Reading an antibody interface on a bacterial hydrolase

Our target is L-2-amino-thiazoline-4-carboxylic acid hydrolase from Streptoalloteichus hindustanus, possibly one domain of it. The binder is an antibody Fv, with a heavy and a light chain. All structures and outcomes here are computed, not measured, and the predicted effects on binding may be wrong.

Target sequence: MAEDTPDPVPTAIRHATERLRRYHRLRALHGASHARELMVREETANQAATLGPLLGADTLATGFARAVPILASLGLVVDFVDVSTGDEDAALELMITCTCLRAAEELGAAEREPVLCDVELAAACRALPVLSAQVLARQTDGRPCCVFRYARRRDANPGVASDPAVDGTHSDQGRGDHDE

Starting design, heavy then light: VH: QVQLVQSGAEVKKPGSSVKVSCKASGGSISNRPVGWVRQAPGQGLEWVGSVLAIFDTTNYARKFQGRVTITADKSSNIAYMELTSLRFEDTAVYYCARRSDDYDEWPSILLLAGMDVWGQGTTVTVSS VL: QSALTQPPSASGSPGQSVTISCTGTYNNIDLVDIVSWYQQHAGKVPKLMIFEVIMRASGVPDRFSGSKSGNTASLTVSGLQAEDEADYYCSSFDLDNLRLVFGGGTKLTVL

Predicted complex (target, then binder):
């Protein structure tokens, strides 16, 4: 049927490709750990500027959903699902196209490292300390889509102390709080 | 190639306001942050602030907080910088600038760190 | 009181190399890789020479190079030529305040 002028690479994938190229260059100069830290510090500025205003919404899912049409216009299809509990405001980010895999494919690279997503998640939590993030699934691990969970504490009434309840035992306060 | 053309020179009295325009052609202002830089006579470059229109994000240098408003009109492809309560020391050339378009058109505030497209500058003179 | 400190002047003879320094902090030079350098001839708009510490902008000769060590970024102009006489400004991001900062500028004189 139709030949074969390939569709233009979406903006989001072109961007991911350039970021992966930069990671490889920085890794060669400074080593992997330092390269990741440089990219997290830089990306923190973008996350503060783009995600920060979205935290003003009543829930993370509602706030982040405002970015969906903007990201789609840039070629990145995501969805956000409300998974809040009584004491956590939480949302899942669902992505059917892994930018790390697509960028590696564009570069012809053998490595399928999830570095770009890791940088973005770390940068988000650094820029927005009330926010915690957790990877539930990755396409780089062979799963059908990427799933990330974002959470923040719900506001509580002033003066109400609660017993330590069974809450989601994750490090979702954005600190490595570890007394044990 | 994207080009930036600014509005003409202005002579203003102290206490008044000025609004400088920066029209882009050959590319959209939506996906690239537009930065504003000024230079007083005989002085260096000074950051004023920026707008990233696709996310409606602005950021202003502390010195200008409360006196500057930077906006963008995506439909006309024009960015604006308005400075109020003008003082004699606001006499300067005001530039808009941005990163050129390339293969990677992702909107990032970090593109301000390496602006290769500059407007011609707008001289604002504050005098009595 | 520029956030980045540059020497106010530098000079060299044709064919020599000159290095211009730009000193900041741990947070705006050492831990970031987004330092840029601008050249400005008298009466002209600034021209981007270097970005991301080491990357030459399009059309910039390879005798212009950038580097950084600790809290100091450097612009080196080798094989100095008369047209290199200009003011030079470094800039970087202040990641705490999400804004660009400039050095005070260095007037390069070609003797």
């Amino acid at each position: 049927m139709a030949e074969d002028t390939p569709d233009p690479v979406p903006t989001a994938i072109r961007h991911a490709t350039e970021r992966l190229r930069r990671y490889h260059r920085l890794r060669a100069l400074h080593g992997a750990s330092h390269a990741r830290e440089l990219m997290v510090r830089e990306e923190t500025a973008n996350q503060a500027a783009t995600l920060g205003p979205l935290l003003g919404a009543d829930t993370l899912a509602t706030g982040f959903a405002r970015a969906v049409p903007i990201l789609a216009s840039l070629g990145l299809v995501v969805d956000f699902v409300d998974v809040s509990t009584g004491d956590e405001d939480a949302a899942l980010e669902l992505m059917i196209t892994c930018t790390c895999l697509r960028a590696a494919e564009e570069l012809g690279a053998a490595e399928r490292e999830p570095v770009l997503c890791d940088v973005e998640l770390a940068a988000a939590c650094r820029a927005l300390p009330v926010l915690s993030a957790q990877v539930l699934a990755r396409q780089t691990d062979g799963r059908p889509c990427c799933v990330f969970r974002y959470a923040r504490r719900r506001d509580a009434n002033p003066g109400v102390a609660s017993d330590p309840a069974v809450d989601g035992t994750h490090s979702d306060q954005g600190r490595g709080d570890h007394d044990e | 190639q994207v080009q930036l053309v600014q509005s003409g020179a202005e002579v203003k009295k102290p206490g008044s306001s000025v609004k400088v325009s920066c029209k882009a052609s050959g590319g959209s202002i939506s996906n690239r942050p537009v930065g504003w830089v000024r230079q007083a006579p005989g002085q260096g470059l000074e950051w004023v602030g920026s707008v990233l229109a696709i996310f409606d994000t602005t950021n202003y240098a502390r010195k200008f907080q409360g006196r500057v408003t930077i906006t963008a009109d995506k439909s006309s492809n024009i960015a604006y910088m308005e400075l109020t309560s003008l003082r004699f020391e606001d006499t300067a050339v005001y530039y808009c600038a941005r990163r050129s378009d390339d293969y990677d058109e992702w909107p990032s505030i970090l593109l301000l760190a390496g602006m290769d497209v500059w407007g011609q500058g707008t001289t604002v003179t504050v005098s009595s | 009181q520029s956030a980045l400190t540059q020497p106010p002047s530098a000079s060299g003879s044709p064919g020599q190399s000159v290095t211009i320094s730009c000193t900041g902090t741990y947070n705006n030079i050492d831990l970031v890789d987004i330092v840029s350098w601008y050249q400005q001839h008298a009466g002209k708009v600034p021209k981007l020479m270097i970005f991301e510490v080491i990357m030459r902008a399009s059309g910039v000769p390879d005798r212009f190079s950038g580097s950084k060590s600790g809290n100091t970024a450097s612009l080196t102009v080798s094989g100095l030529q008369a047209e290199d006489e200009a003011d030079y400004y470094c800039s970087s991001f202040d990641l705490d305040n999400l804004r660009l900062v400039f050095g005070g500028g260095t007037k390069l004189t070609v003797l």

Residues are numbered sequentially along each chain. The site is helical: target stretches Thr11 to His30, Leu38 to Thr50 and Ile70 to Leu74 supply it. It mixes greasy patches (Ile70, Leu71, Leu74), small alanines (Ala45, Ala49) and charge (Arg14, Arg41, Glu42). In the starting model, the second and third heavy loops cover much of it, while the light chain sits near Arg41 and Ala45. This is our first working design.

1. Problem: Does the variant with threonine in place of heavy Phe55, glutamate in place of heavy Pro107 and serine in place of heavy Ile109 lose affinity for the target? Solution: Yes, a large loss is predicted, and the working design stands. Phe55, in the second heavy loop, packs against target Thr50 and Ile70. In the third, Pro107 meets Leu74, and Ile109 packs on Ala45 and Asn46 while its backbone hydrogen-bonds to Asn46. The variant has no reliable modelled placement, so its new contacts are unknown. One inference is that smaller or more polar side chains suit these greasy contacts poorly.

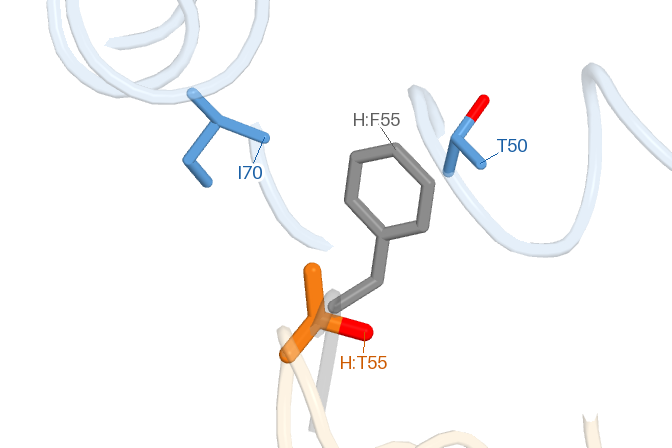
Threonine in place of heavy Phe55, near target Thr50 and Ile70, with the old side chain gray, the new one orange and the target blue. These views use one predicted model apiece and draw its polar contacts as dashes; a bond that most other predictions lack is treated as absent in the text.

2. Problem: Could you tell me whether glycine in place of heavy Glu105, with threonine in place of heavy Leu110, is likely to hurt the interaction? Solution: Yes, it is predicted to hurt it badly, so neither mutation is kept. Both positions are in the third heavy loop. Glu105 only grazes target Thr11 and Arg14, whereas Leu110 packs on Glu42. Again the variant's placement is too uncertain to read. Perhaps threonine, shorter and more polar, fills Leu110's place less well, but the two mutations cannot be separated.

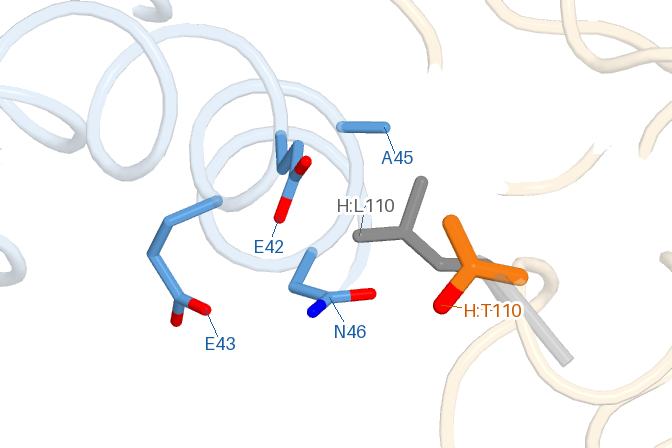
Threonine in place of heavy Leu110, near target Glu42, Glu43, Ala45 and Asn46.

3. Problem: I'm curious whether tryptophan in place of heavy Pro107 and leucine in place of heavy Ser108 leave the target bound more firmly than the working design does. Solution: No, much less firmly, by prediction, and the working design is unchanged. Pro107 packs on target Leu74; its neighbour Ser108 hydrogen-bonds to Asn46. Leucine's side chain cannot make a hydrogen bond, which may be part of the cost. Tryptophan's bulk may be another, and no dependable pose shows which matters.

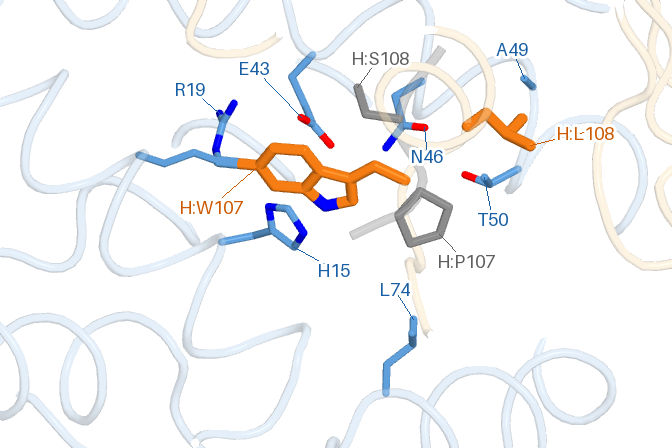
Tryptophan in place of heavy Pro107 and leucine in place of heavy Ser108, near target His15, Arg19, Glu43, Asn46, Ala49, Thr50 and Leu74.

4. Problem: What is the verdict on leucine in place of heavy Tyr103 and arginine in place of light Val32? Solution: Detrimental, with a large predicted loss; both are dropped. Tyr103, in the third heavy loop, packs on target Arg14 and hydrogen-bonds to it through its backbone. Val32, in the first light loop, lies at the edge of Glu42. Arginine might have been expected to suit that acid, though Arg41 is also close. Without a trustworthy placement, the contacts do not explain the result.

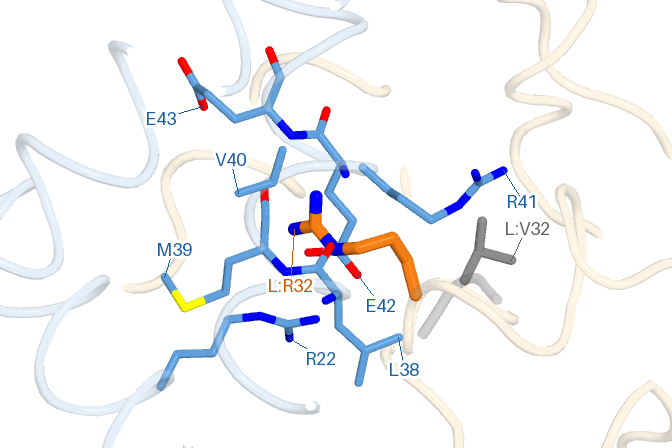
Arginine in place of light Val32, near target Arg22, Leu38, Met39, Val40, Arg41, Glu42 and Glu43.

5. Problem: Does the pair of glutamine in place of heavy Phe55 and tyrosine in place of light Val32 favour binding or disfavour it? Solution: It strongly disfavours it, according to the prediction, and the working design remains. Phe55 still packs on target Thr50 and Ile70, and Val32 still only brushes Glu42. Glutamine is polar and lacks the aromatic ring, so it probably suits Ile70 less well. The new contacts cannot be read, and tyrosine may share the blame.

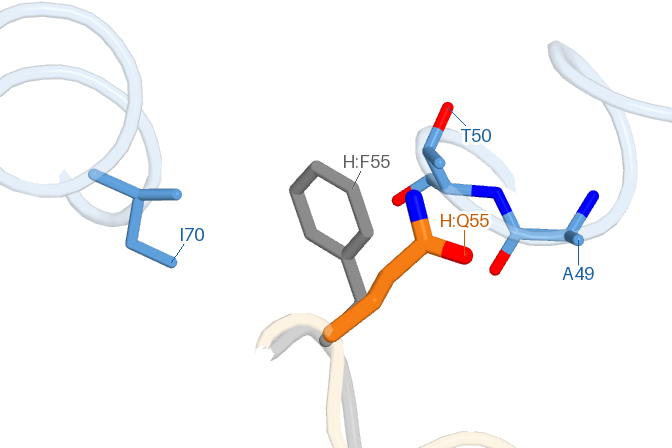
Glutamine in place of heavy Phe55, near target Ala49, Thr50 and Ile70.

6. Problem: Does the variant with phenylalanine in place of light Leu31 and leucine in place of light Ile34 lose affinity? Solution: No, it is predicted to gain affinity, and both mutations enter the working design. In the first light loop, Leu31 packs on target Arg41 alone. Phe31 packs on His34, Glu37, Leu38 and Arg41, with a backbone hydrogen bond to Arg41. Leu34 now grazes Glu42, where Ile34 had no lasting contact. The binder also shifts, and light Asp33 gains packing on Leu38. The larger aromatic side chain plausibly helps by covering more surface.

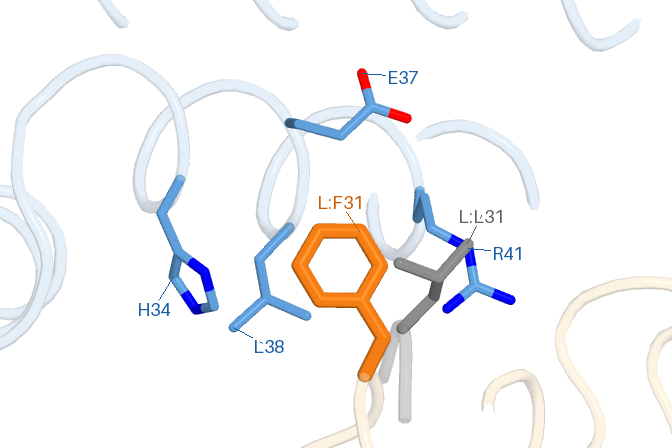
Phenylalanine in place of light Leu31, near target His34, Glu37, Leu38 and Arg41.

7. Problem: Might I ask whether lysine in place of heavy Leu110, tryptophan in place of light Val32 and lysine in place of light Asp96 are likely to hurt the interaction? Solution: Yes, severely, by prediction, and all three are left behind. Leu110 packs on target Glu42, Val32 lightly touches Leu38 and Arg41, and Asp96, in the third light loop, lies beside Arg41. Lysine at 96 puts positive charge near positive charge, a likely penalty. With no reliable pose for the variant, the other two mutations cannot be cleared.

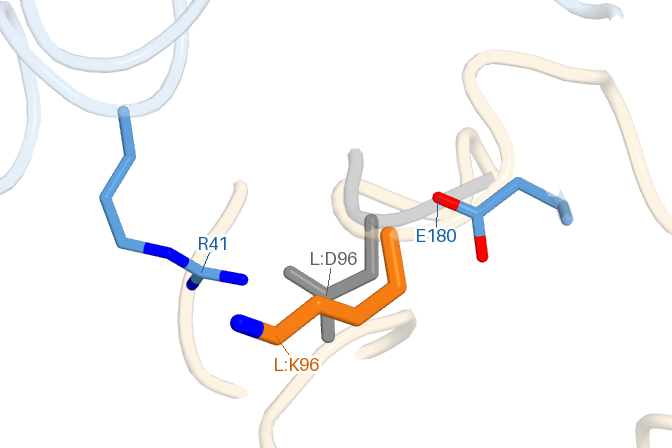
Lysine in place of light Asp96, near target Arg41 and Glu180.

8. Problem: I would like your insight: do leucine in place of heavy Ile54 and arginine in place of heavy Ser108 leave the target bound more firmly? Solution: No, far less firmly, the model predicts, so the working design holds. Ile54, in the second heavy loop, packs on target Ile70, and Ser108 hydrogen-bonds to Asn46. Leucine is a modest change, while arginine is much larger than serine and charged; its size may be the greater problem. That remains a guess, because the new placement is unreliable.

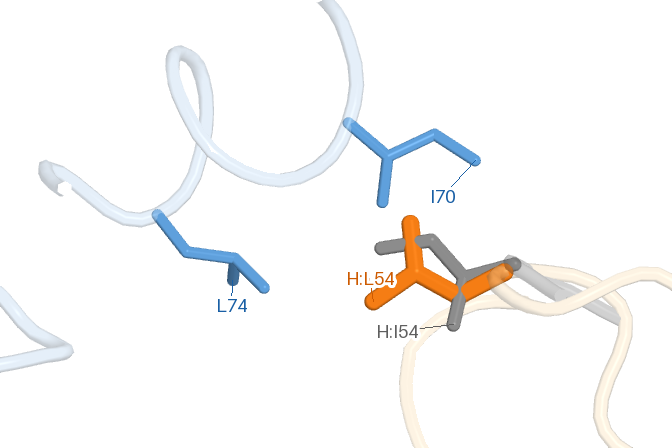
Leucine in place of heavy Ile54, near target Ile70 and Leu74.

9. Problem: The verdict on aspartate in place of heavy Thr58 and phenylalanine in place of heavy Ile109? Solution: Detrimental, a plain predicted loss, and neither is carried forward. Position 58, in the second heavy loop, has no lasting contact before or after. Ile109 packs on target Ala45 and Asn46; Phe109 packs on Ala49 instead, keeping the backbone hydrogen bond to Asn46. As the binder shifts, Ile54 gains Leu74 but Thr57 loses its packing on Ala49. Phenylalanine's extra bulk may disturb this closely packed spot.

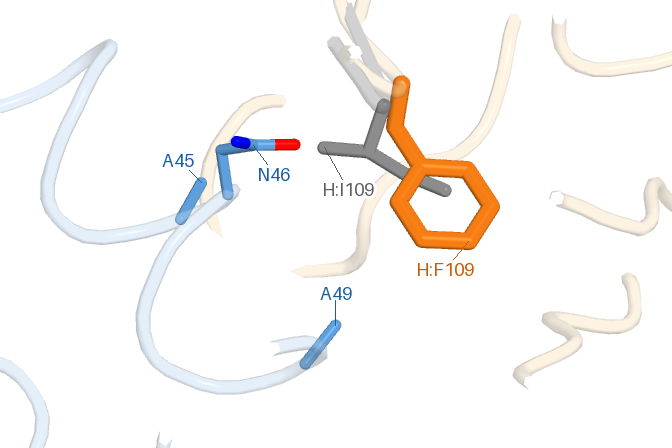
Phenylalanine in place of heavy Ile109, near target Ala45, Asn46 and Ala49.

10. Problem: Does valine in place of heavy Asn31, together with phenylalanine in place of light Leu95, favour binding or disfavour it? Solution: It favours it, by prediction, and both join the working design. Position 31, in the first heavy loop, has no lasting contact either way. In the third light loop, Leu95 packs on target Arg41 and Glu42, while Phe95 packs on Glu42 and Ala45. In the shifted pose, heavy Ile54 reaches Leu74, light Tyr26 hydrogen-bonds to Arg41 and light Val32 packs on Leu38. Ile109 loses packing on Asn46, and light Phe31 leaves His34 and Glu37. Phe95's larger greasy surface may help at Ala45.

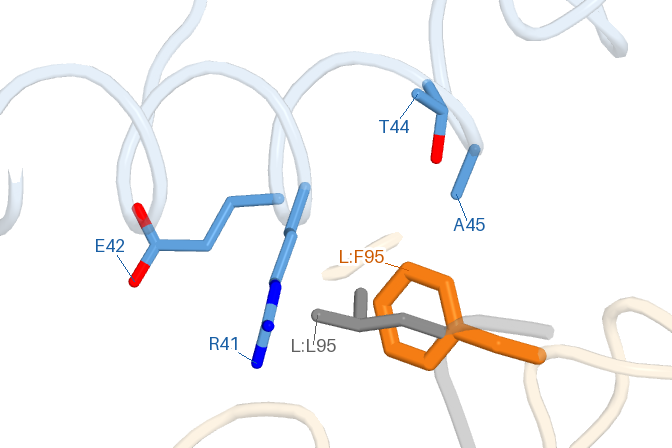
Phenylalanine in place of light Leu95, near target Arg41, Glu42, Thr44 and Ala45.

11. Problem: Does the variant with phenylalanine in place of heavy Tyr103, glycine in place of heavy Leu111 and glycine in place of light Val32 lose affinity? Solution: No, a gain is predicted, and all three are kept. Position 103 goes from no lasting contact to grazing target Arg14; position 111 has none throughout. Val32 packs on Leu38, Arg41 and Glu42, but Gly32 barely meets Leu38 and Glu42. Elsewhere, heavy Val31 packs on Leu74, Asp104 on Glu18, and Trp106 hydrogen-bonds to His15. Ile54 loses Leu74, Thr57 its hydrogen bond to the Ala49 backbone, and Ile109 its packing on Ala45. Glycine's small size may let the binder settle differently, though no single mutation earns the credit.

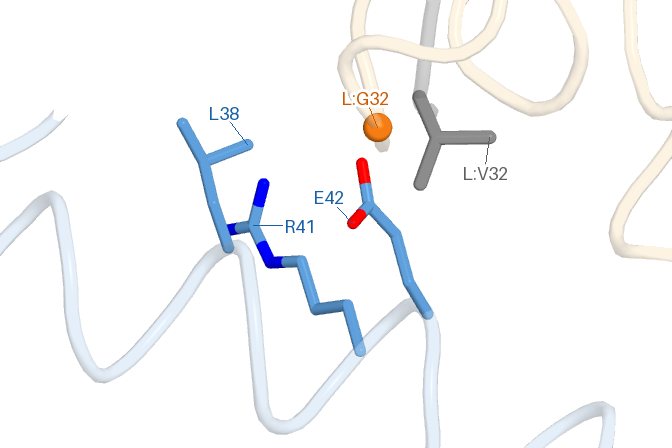
Glycine in place of light Val32, near target Leu38, Arg41 and Glu42.

12. Problem: Would you say that threonine in place of heavy Ile109 and isoleucine in place of light Phe95 are likely to hurt the interaction? Solution: Yes, a plain loss is predicted, and the working design keeps its Ile109 and Phe95. Ile109 packs on target Asn46 and Ala49 and has a backbone hydrogen bond to Asn46; Thr109 only skims Asn46. Phe95 packs on Glu42 and Ala45, whereas Ile95 packs on Arg41 and Glu42. Light Asn27 gains a hydrogen bond to Arg41, but Tyr26 and Phe31 lose theirs to that residue. Less greasy surface at 109 is a likely factor, not a proven one.

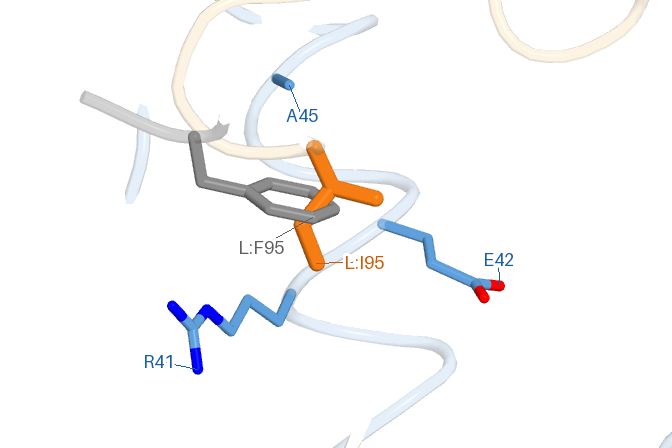
Isoleucine in place of light Phe95, near target Arg41, Glu42 and Ala45.

13. Problem: I wonder whether isoleucine in place of heavy Leu110 and proline in place of light Phe93 leave the target bound more firmly. Solution: No, much less firmly, in the prediction, and both are set aside. Leu110 packs on target Glu42 and Asn46; Ile110 keeps only Asn46. Phe93, in the third light loop, packs on Ala45, but Pro93 has no lasting contact. The shifted pose gains a salt bridge from heavy Asp104 to Arg14, yet heavy Trp106 loses its hydrogen bond to His15 and its packing on Leu74. Losing Phe93's aromatic surface probably contributes.

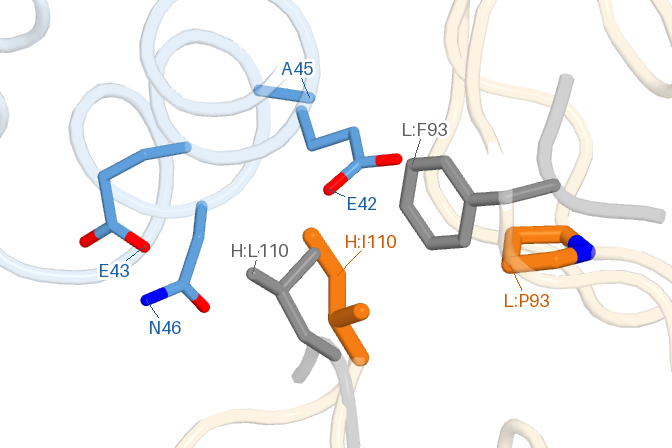
Isoleucine in place of heavy Leu110 and proline in place of light Phe93, near target Glu42, Glu43, Ala45 and Asn46.

14. Problem: And the verdict on alanine in place of heavy Ile109, tyrosine in place of heavy Leu110 and tyrosine in place of light Phe95? Solution: Detrimental, with a large predicted loss, so the working design stays as it was. Ala109 keeps the backbone hydrogen bond to target Asn46 but swaps packing on Asn46 and Ala49 for Ala45. Tyr110 adds a hydrogen bond to Arg19, and Tyr95 adds contacts with Leu38 and Arg41. Against that, heavy Ser108 loses its hydrogen bond to Asn46. The contacts do not explain so large a drop.

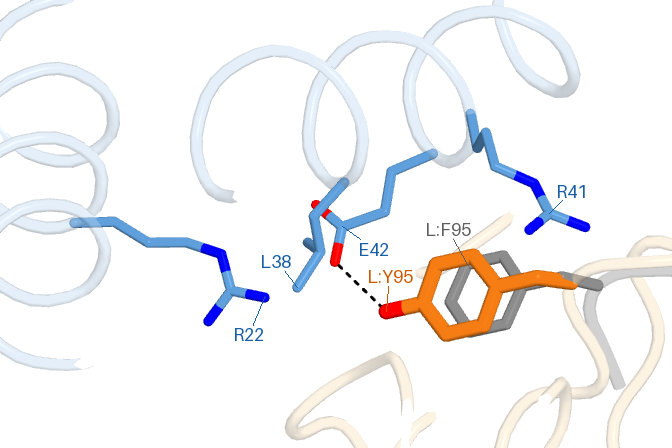
Tyrosine in place of light Phe95, near target Arg22, Leu38, Arg41 and Glu42.

The best design overall is therefore the one from step 11, predicted to bind far better than the start. It carries heavy Val31, Phe103 and Gly111, and light Phe31, Gly32, Leu34 and Phe95.

Final design, heavy then light: VH: QVQLVQSGAEVKKPGSSVKVSCKASGGSISVRPVGWVRQAPGQGLEWVGSVLAIFDTTNYARKFQGRVTITADKSSNIAYMELTSLRFEDTAVYYCARRSDDFDEWPSILGLAGMDVWGQGTTVTVSS VL: QSALTQPPSASGSPGQSVTISCTGTYNNIDFGDLVSWYQQHAGKVPKLMIFEVIMRASGVPDRFSGSKSGNTASLTVSGLQAEDEADYYCSSFDFDNLRLVFGGGTKLTVL

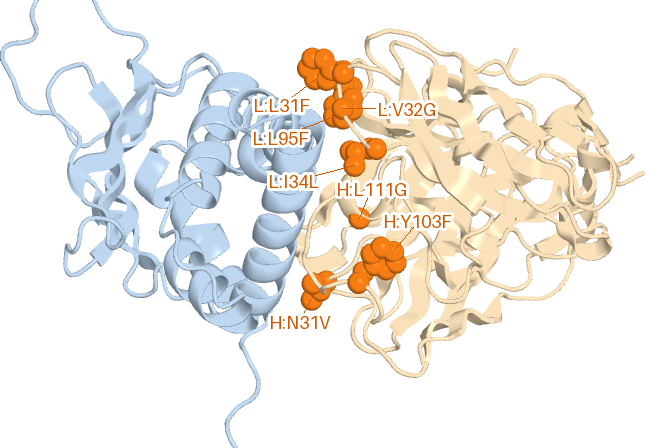
The whole final complex, with the target pale blue, the binder pale orange and the side chains that differ from the start as orange spheres.

What does this target want from a binder? Every step combines mutations, so these lessons are what the predictions favor, not isolated effects. On the heavy chain, they favor greasy side chains at 54 and 55 facing Ile70, and Trp106 among Ala12, His15, Leu71 and Leu74. They favor keeping Pro107, Ser108 beside Asn46, Ile109 and Leu110: every replacement tried at these four came with a loss, even greasy ones. On the light chain, they favor phenylalanine at 31 by Arg41, at 93 by Ala45, and at 95 by Glu42 and Ala45. Position 32 appears to prefer something small, since glycine came with a gain and arginine, tyrosine and tryptophan with losses. Light Glu52 suits Arg22 and Arg25 by charge. Avoid polar replacements at heavy 55, bulky ones at light 32, and added positive charge beside Arg41.